The target was Thiamine-binding protein domain-containing protein.

Target sequence: MLASFTILPFGVGEELKEHVAAVVALVADSGMDYRLGAMQTTIEGEQAEVMALIMRCHELMMERAPRVLTSITMDDRRGATGRLRGKVSDVEDVLLRGLEHE

Starting antibody Fv, numbered sequentially along each chain: VH: QVQLVQSGAEVKKPGSSVKVSCKASGGTSKYATINWVRQAPGQGLEWMGGIRLQNGKTNYAQKFQGRVTITADKSTSTAYMELSSLRSEDTAVYYCARSNILKLPGDKDVDVWGQGTTVTVSS VL: QSVLTQPPSASGTPGQRVTISCSGSSSKVDLPYANWYQQLPGTAPKLLIYDNNKRASGVPDRFSGSKSGTSASLAISGLQSEDEADYYCAAKDYIGIRWVFGGGIKLTVL

Computed backbone of the complex, before any changes:
Amino acid sequence: MLASFTILPFGVGEELKEHVAAVVALVADSGMDYRLGAMQTTIEGEQAEVMALIMRCHELMMERAPRVLTSITMDDRRGATGRLRGKVSDVEDVLLRGLEHE
Amino acid sequence: QVQLVQSGAEVKKPGSSVKVSCKASGGTSKYATINWVRQAPGQGLEWMGGIRLQNGKTNYAQKFQGRVTITADKSTSTAYMELSSLRSEDTAVYYCARSNILKLPGDKDVDVWGQGTTVTVSS
Amino acid sequence: QSVLTQPPSASGTPGQRVTISCSGSSSKVDLPYANWYQQLPGTAPKLLIYDNNKRASGVPDRFSGSKSGTSASLAISGLQSEDEADYYCAAKDYIGIRWVFGGGIKLTVL
């Protein structure tokens, strides 16, 4: 399963960066394949493991904020793996070929 | 479910090393960690260090830095803790404990502990 | 850095509620998750409470945990004679390879 998620805390004020850093550290140290984006974090793994990590991140933020909004987008293809690196590589390849022709 | 079986009791001389094994029967998740905790006679629990099974990342308590080495063999589902330059103060029961960073569906226990290995350091 | 402090002993009578405390030594706790362990004489520790307030499998609901700031508490309601044991709080980092234990508290059931 490939999934992207965002975790938006409310009522945390100036401590937002510290709380976000804690969630990022959890994802980075989980050992799951991940990519940090400007607006979302993308992870890839077995369905149950992906969902467990996202819930862990949500719960971590719930300990730090009175309200948390978590959004999840799941892109699941039966039998597929390595899609996180493949998607980025495919885009980079298209960009490189396009630049060469221009 | 998952059981942790540790190697047997050991008697060691000061200045020597000990290596304790911890085998997980019934398998374990790649997201699991193995931590080592010791308990000297009549004393409390003391964390020594841990290892993440997926990537072999280790962390050691400052007190044991330079004397402890924690390793894992994924093929045998076995973790090892080696403590060098033994002193009489290292006489203790040594426990391994498995934790999951992720609680997966069907997991009954977050932490599973081994039975303990008594290490006696005497002249 | 972070040191967990527990009182050395506590006592209660059967049927009572006992609260066991655990406090950090700093205003900030580097370890966000508090666990509670029960240890009977001659046995390995047994997990009671994980992630501040979640009961481990098979633990009766008369055991409950909470955390506020740098302090954690274990409450035992309906105290029973078999609850006489040593109790340890522990704090863990998010990745589970940095643990800190409290000094332990001996609970006596009178």
């Amino acid at each position: 399963m490939l999934a992207s998620f965002t975790i938006l805390p409310f009522g945390v004020g100036e401590e937002l960066k510290e709380h976000v850093a804690a969630v990022v550290a959890l994802v980075a140290d989980s050992g799951m394949d991940y990519r940090l984006g400007a607006m979302q974090t993308t992870i890839e793994g077995e369905q149950a493991e992906v969902m467990a990590l996202i819930m862990r991140c949500h719960e971590l933020m719930m300990e730090r904020a009175p309200r948390v909004l978590t959004s999840i987008t799941m892109d699941d293809r039966r039998g597929a793996t390595g899609r996180l690196r493949g998607k980025v590589s495919d885009v980079e390849d298209v960009l490189l070929r396009g630049l060469e022709h221009e | 479910q998952v059981q942790l079986v540790q190697s047997g009791a050991e008697v060691k001389k000061p200045g020597s090393s000990v290596k304790v094994s911890c085998k997980a029967s019934g398998g374990t998740s790649k997201y699991a960690t193995i931590n080592w905790v010791r308990q000297a006679p009549g004393q409390g629990l003391e964390w020594m260090g841990g290892i993440r099974l997926q990537n072999g990342k280790t962390n050691y308590a400052q007190k044991f830095q330079g004397r402890v080495t924690i390793t894992a063999d994924k093929s045998t589902s076995t973790a090892y803790m080696e403590l060098s330059s033994l002193r009489s103060e290292d006489t203790a029961v040594y426990y391994c404990a498995r934790s999951n960073i992720l609680k997966l569906p069907g997991d009954k226990d977050v932490d599973v502990w081994g039975q303990g290995t008594t290490v006696t350091v005497s002249s | 850095q972070s040191v967990l402090t527990q009182p050395p002993s506590a006592s209660g009578t059967p049927g009572q509620r006992v609260t066991i405390s655990c406090s950090g030594s700093s205003s900030k706790v580097d370890l966000p998750y508090a666990n509670w362990y029960q240890q009977l004489p001659g046995t390995a520790p047994k997990l009671l409470i994980y992630d501040n307030n979640k009961r481990a499998s098979g633990v009766p609901d008369r055991f409950s945990g909470s955390k506020s700031g740098t302090s954690a508490s274990l409450a035992i309601s309906g105290l029973q004679s078999e609850d006489e044991a040593d109790y340890y709080c522990a704090a863990k980092d998010y990745i589970g390879i940095r643990w800190v234990f409290g000094g332990g508290i001996k609970l006596t059931v009178l």

All structures and binding outcomes were computed rather than measured.

In trial 1, heavy-chain R52L with light-chain Y33H and I97S rendered the binder more potent in prediction than the starting design. The start could not be placed reliably on the target, whereas this variant could. Heavy-chain L52, in CDR-H2, only grazed target D29, S30 and G31. Light-chain H33, in CDR-L1, brushed target R56, and S97, in CDR-L3, made no lasting contact. These sparse contacts did not explain the gain. The variant became the baseline.

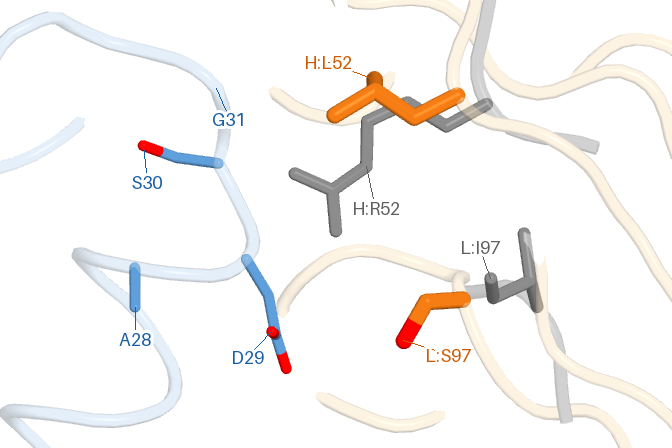
Heavy-chain R52L and light-chain I97S are shown with target A28, D29, S30 and G31, with old side chains gray, new ones orange and target residues blue. In every panel, a dashed line is a polar contact in that particular model; the discussion ignores those that don't recur across predictions.

In trial 2, heavy-chain Y31M with light-chain D51G and Y94F produced far looser predicted binding than the baseline. Heavy-chain Y31, in CDR-H1, had rested against target M32 and E49. Light-chain D51, in CDR-L2, had formed a salt bridge with target R56, while Y94, in CDR-L3, had packed against target E59, L60 and E63, hydrogen bonding to E63 and the E59 backbone. With all three sites altered, no reliable pose remained, and the changes were dropped.

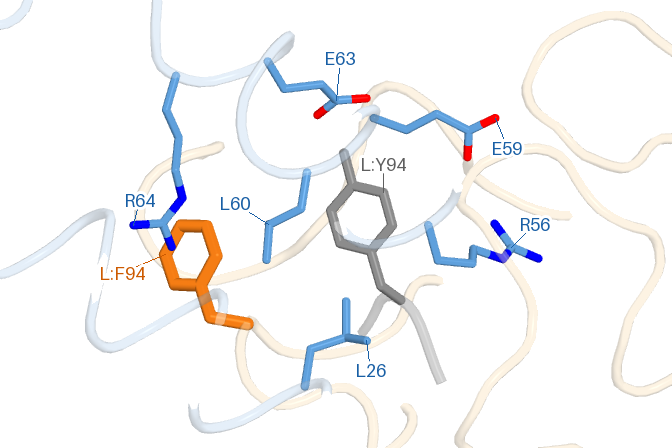
Light-chain Y94F is overlaid on the baseline pose beside target E59, L60 and E63.

Trial 3 examined heavy-chain Q54N and L102D with light-chain P32N, which greatly impaired predicted binding. Heavy-chain Q54, in CDR-H2, had lain against target G31, and light-chain P32, in CDR-L1, had skimmed target E63. Heavy-chain L102, in CDR-H3, had packed against target E49, A52 and L53. Aspartate probably suited neither the nonpolar part of that helix nor its glutamate, although the variant gave no dependable pose in which to check this. The baseline stood.

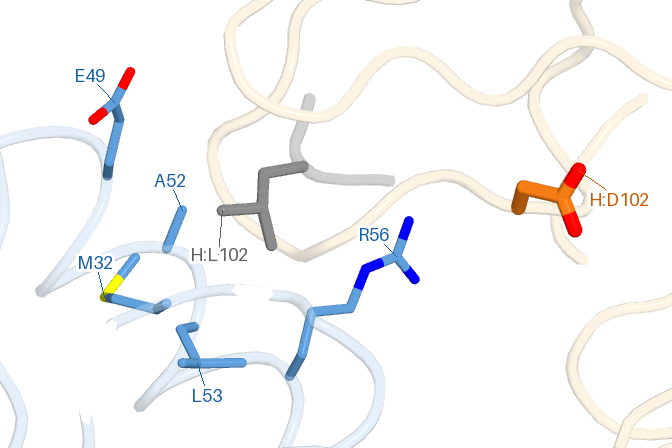
Heavy-chain L102D is overlaid on the baseline pose beside target E49, A52 and L53.

With heavy-chain K30H and K57H and light-chain D30W in place in trial 4, the binder was expected to bind about as well as the baseline. The pose shifted, and heavy-chain position 57, in CDR-H2, exchanged its salt bridge with target D29 for hydrogen bonds to the backbone of target A28 and D29 and packing against G31. Heavy-chain N55 and N59 also gained bonds to the target backbone, perhaps offsetting packing lost elsewhere. Position 30 of each chain made little or no contact before or after. The changes were not kept.

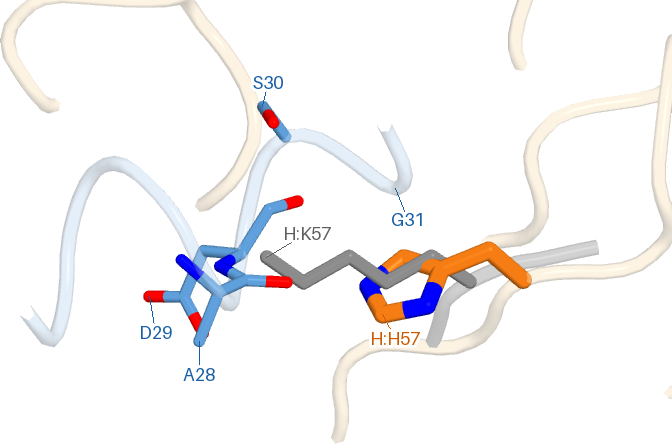
Heavy-chain K57H is shown near target A28, D29 and G31, with the old binder overlaid on the new pose.

In trial 5, heavy-chain L102R with light-chain D30E severely impaired recognition of the target, according to the model. The variant could not be positioned with confidence. Light-chain D30 had only brushed target R64, so the likelier cause was replacing heavy-chain L102 with a long, charged side chain beside target A52 and L53. Variants carrying either charge there had now fared badly, suggesting a preference for nonpolar packing, though neither change was tested alone. The baseline was retained.

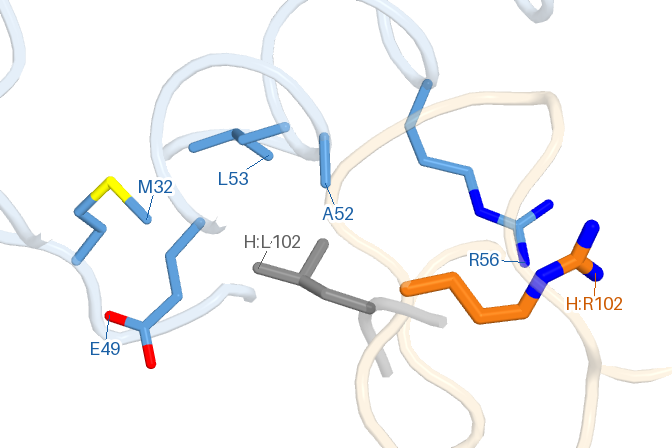
Heavy-chain L102R is overlaid on the baseline pose near target E49, A52, L53 and R56.

In trial 6, heavy-chain N55Y with light-chain D51R and Y94V rendered the binder far less potent in prediction. No trustworthy pose emerged. Heavy-chain N55 had scarcely reached target G31, but both light-chain positions had been well engaged. Arginine at light-chain 51 would have faced the like charge of target R56, and valine at 94 probably lacked the reach of tyrosine toward target E59, L60 and E63. All three changes were discarded.

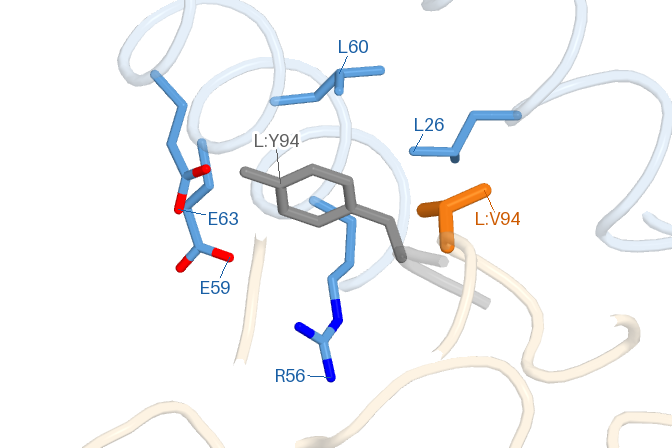
Light-chain Y94V is overlaid on the baseline pose near target L26, E59, L60 and E63.

In trial 7, light-chain V29I, L31F and Y94F produced predicted binding roughly equivalent to the baseline. Neither CDR-L1 position held a steady contact before or after. Light-chain F94 lost the tyrosine's hydrogen bonds but kept its packing, reached target L26 and made a backbone hydrogen bond with target R56. The hydroxyl therefore seemed dispensable in this setting. The salt bridge from light-chain D51 to target R56 also disappeared without a net penalty. The baseline was unchanged.

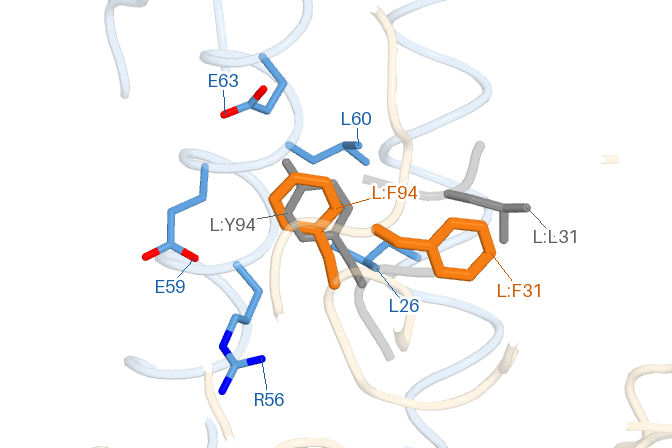
Light-chain Y94F and L31F are shown with target L26, R56, E59, L60 and E63.

Trial 8 examined heavy-chain Q54H alone, which hardly moved predicted binding. Histidine lay against target G31, as glutamine had, and added a hydrogen bond to its backbone. A new bond to a loop may do little more than replace bonds to water, which could account for the result. The change was not carried forward.

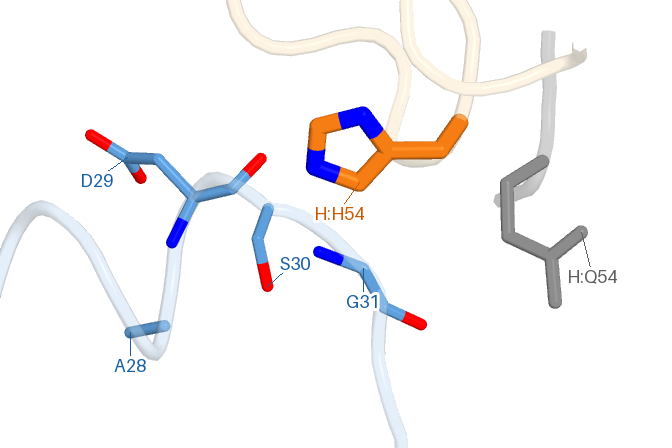
Heavy-chain Q54H is shown beside target A28, D29, S30 and G31.

With light-chain H33F, N52R and Y94M in place in trial 9, the binder was expected to bind better. Light-chain F33 packed against target R56 and L60, where histidine had only grazed R56. Light-chain R52, in CDR-L2, gave a previously idle position a salt bridge with target E63. Light-chain M94 lay against target A22 and L26, away from the tyrosine's former partners. Light-chain K92 also paired with target D29, although I95 lost some packing. Better coverage of nonpolar helix surfaces plausibly helped, but no single change could be credited. This became the baseline.

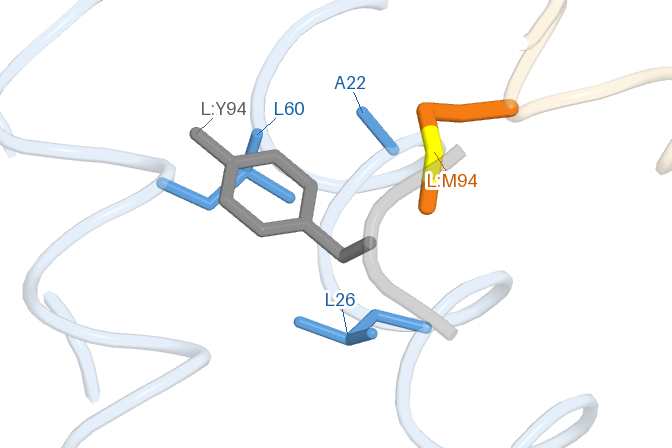
Light-chain Y94M is shown near target A22, L26 and L60, with the old binder overlaid on the new pose.

In trial 10, heavy-chain Y31N with light-chain D30Y greatly impaired modelled recognition of the target. Heavy-chain N31 hydrogen bonded to target E49 but gave up the ring's packing against M32 and E49, and heavy-chain K57 lost its salt bridge with target D29. Light-chain Y30 gained packing against target A22 and L60, evidently without making up the difference. The result suggested that bulk mattered at heavy-chain 31. Neither change was kept.

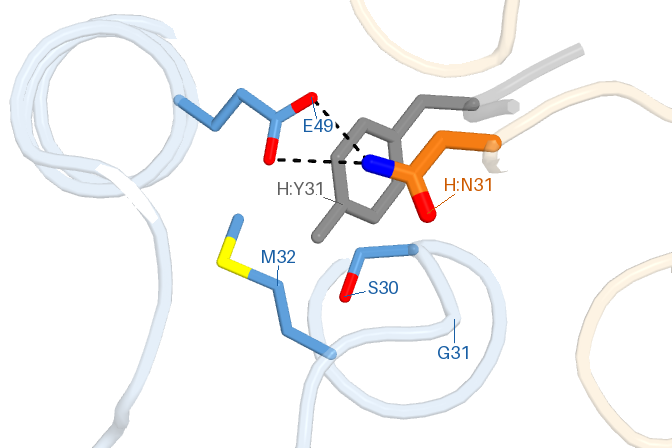
Heavy-chain Y31N is shown with target S30, G31, M32 and E49.

In trial 11, light-chain M94Y rendered the binder more potent in prediction. The restored tyrosine kept methionine's contacts with target A22 and L26 and added L60, so its broad ring probably spanned this nonpolar patch better. Elsewhere, heavy-chain K30 gained a salt bridge with target E49 and light-chain P32 reached target L60, while heavy-chain L52 and L102 lost some packing. The variant became the baseline.

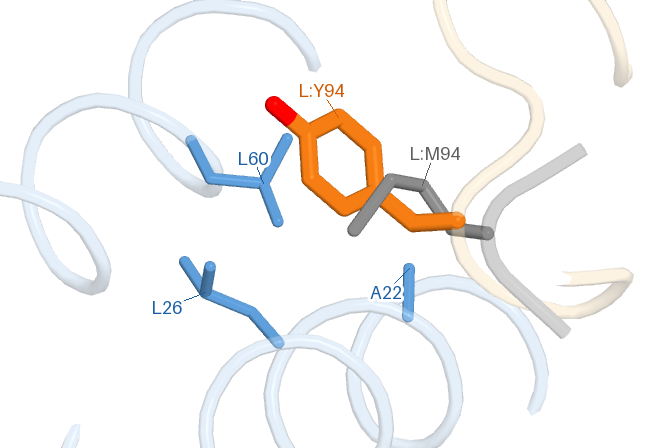
Light-chain M94Y is shown beside target A22, L26 and L60.

In trial 12, heavy-chain Y31W with light-chain R52N produced tighter predicted binding than the baseline. Heavy-chain W31 preserved the packing and hydrogen bond with target E49 and extended over target S30 and M32. Light-chain N52 replaced a salt bridge to target E63 with a hydrogen bond. The larger ring, which still offered a hydrogen bond donor, seemed the likelier source of the gain, though it was not isolated. Both changes entered the baseline.

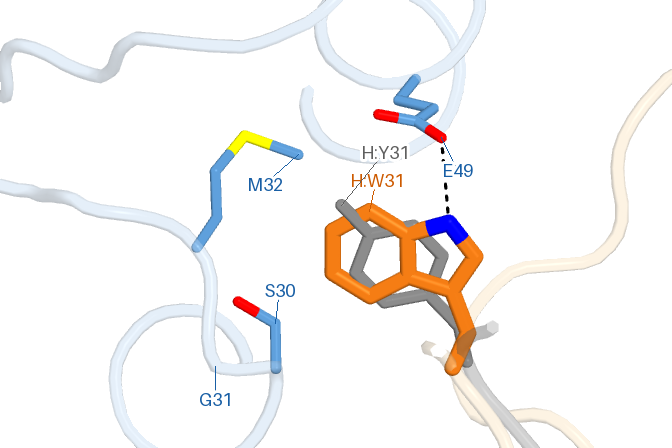
Heavy-chain Y31W is shown with target S30, G31, M32 and E49.

Trial 13 examined light-chain F33Y, which impaired predicted binding. Phenylalanine had packed against target R56, E59, L60 and E63. Tyrosine hydrogen bonded to E63 and packed against that residue alone. The pose shifted, and despite some new CDR-H3 contacts, heavy-chain K57 lost its salt bridge with target D29. The added hydroxyl may have been hard to accommodate where the plain ring had sat. The baseline kept F33.

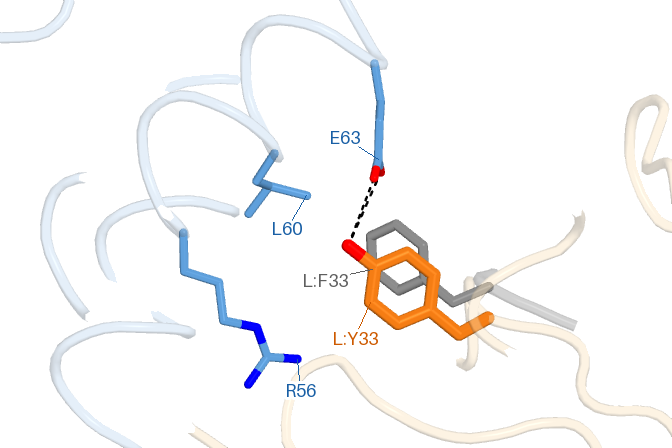
Light-chain F33Y is shown near target R56, L60 and E63, with the old binder overlaid on the new pose.

With light-chain D51P and S97T in place in trial 14, the binder was expected to bind far worse. Light-chain D51 had formed a salt bridge with target R56, and S97 had by now acquired a hydrogen bond to target D29. Neither replacement held a lasting contact, and light-chain P32 and F33 lost packing too. Proline removed the charge and may also have distorted CDR-L2, but its effect could not be separated from that of threonine. Both changes were dropped.

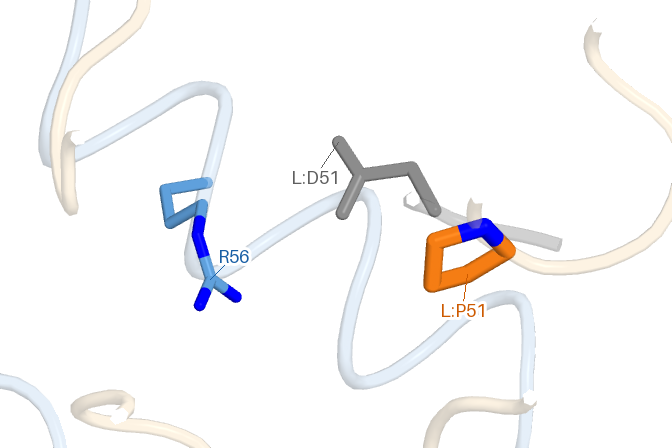
Light-chain D51P is shown with target R56.

In trial 15, light-chain Y94I impaired recognition of the target, according to the model. Isoleucine touched target A22 but no longer reached L26 or L60, and light-chain I95 lost contact with target E18. Light-chain D51 also came close to the like charge of target E59. Hydrophobicity alone thus seemed insufficient at position 94, where a short, branched side chain could not span the patch. The baseline stood.

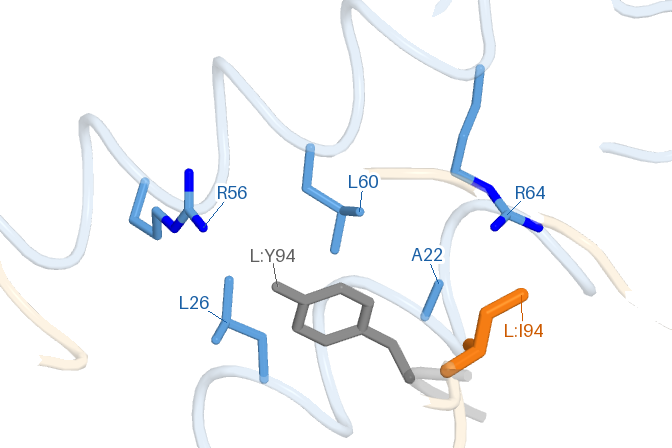
Light-chain Y94I is shown near target A22, L26 and L60.

The best design overall came from trial 12 and was predicted to bind far better than the start. It carried heavy-chain Y31W and R52L and light-chain Y33F and I97S.

Final sequence: VH: QVQLVQSGAEVKKPGSSVKVSCKASGGTSKWATINWVRQAPGQGLEWMGGILLQNGKTNYAQKFQGRVTITADKSTSTAYMELSSLRSEDTAVYYCARSNILKLPGDKDVDVWGQGTTVTVSS VL: QSVLTQPPSASGTPGQRVTISCSGSSSKVDLPFANWYQQLPGTAPKLLIYDNNKRASGVPDRFSGSKSGTSASLAISGLQSEDEADYYCAAKDYIGSRWVFGGGIKLTVL

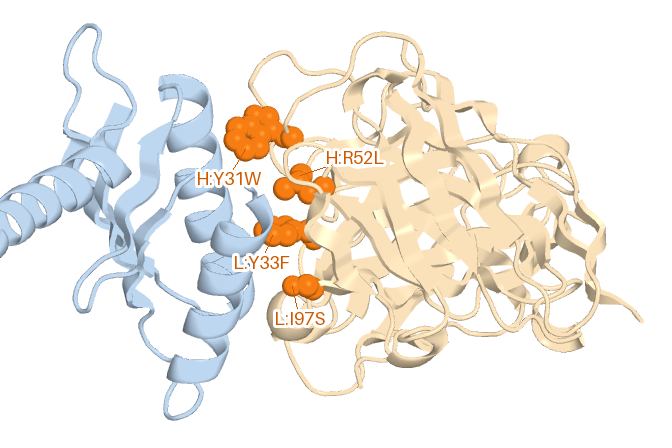
The whole final complex is shown with the target pale blue, the binder pale orange and the side chains that differ from the start as orange spheres.

The predictions favored aromatic side chains at three positions: tryptophan at heavy-chain 31 against target S30, M32 and E49; phenylalanine at light-chain 33 against target R56, E59, L60 and E63; and tyrosine at light-chain 94 across target A22, L26 and L60. Aliphatic residues extended this packing, with heavy-chain I101, L102 and L104 meeting target D29, S30, L53 and E49, and light-chain I95 meeting target E18, A21 and A22.

The favored design also matched the target's charges. Light-chain D51 paired with target R56, while heavy-chain K30 and K57 and light-chain framework K67 paired with target E49, D29 and E63, respectively. Small polar residues at light-chain 52 and 97 hydrogen bonded to target E63 and D29. Some salt bridges could be lost without net cost when other contacts formed, and an extra hydrogen bond did not guarantee a gain.

Single changes argued against a hydroxyl on the ring at light-chain 33 and a short, branched residue at light-chain 94. With less certainty, because the changes came in groups, the predictions also disfavored charge at heavy-chain 102, loss of the ring at heavy-chain 31 and replacement of the aspartate at light-chain 51.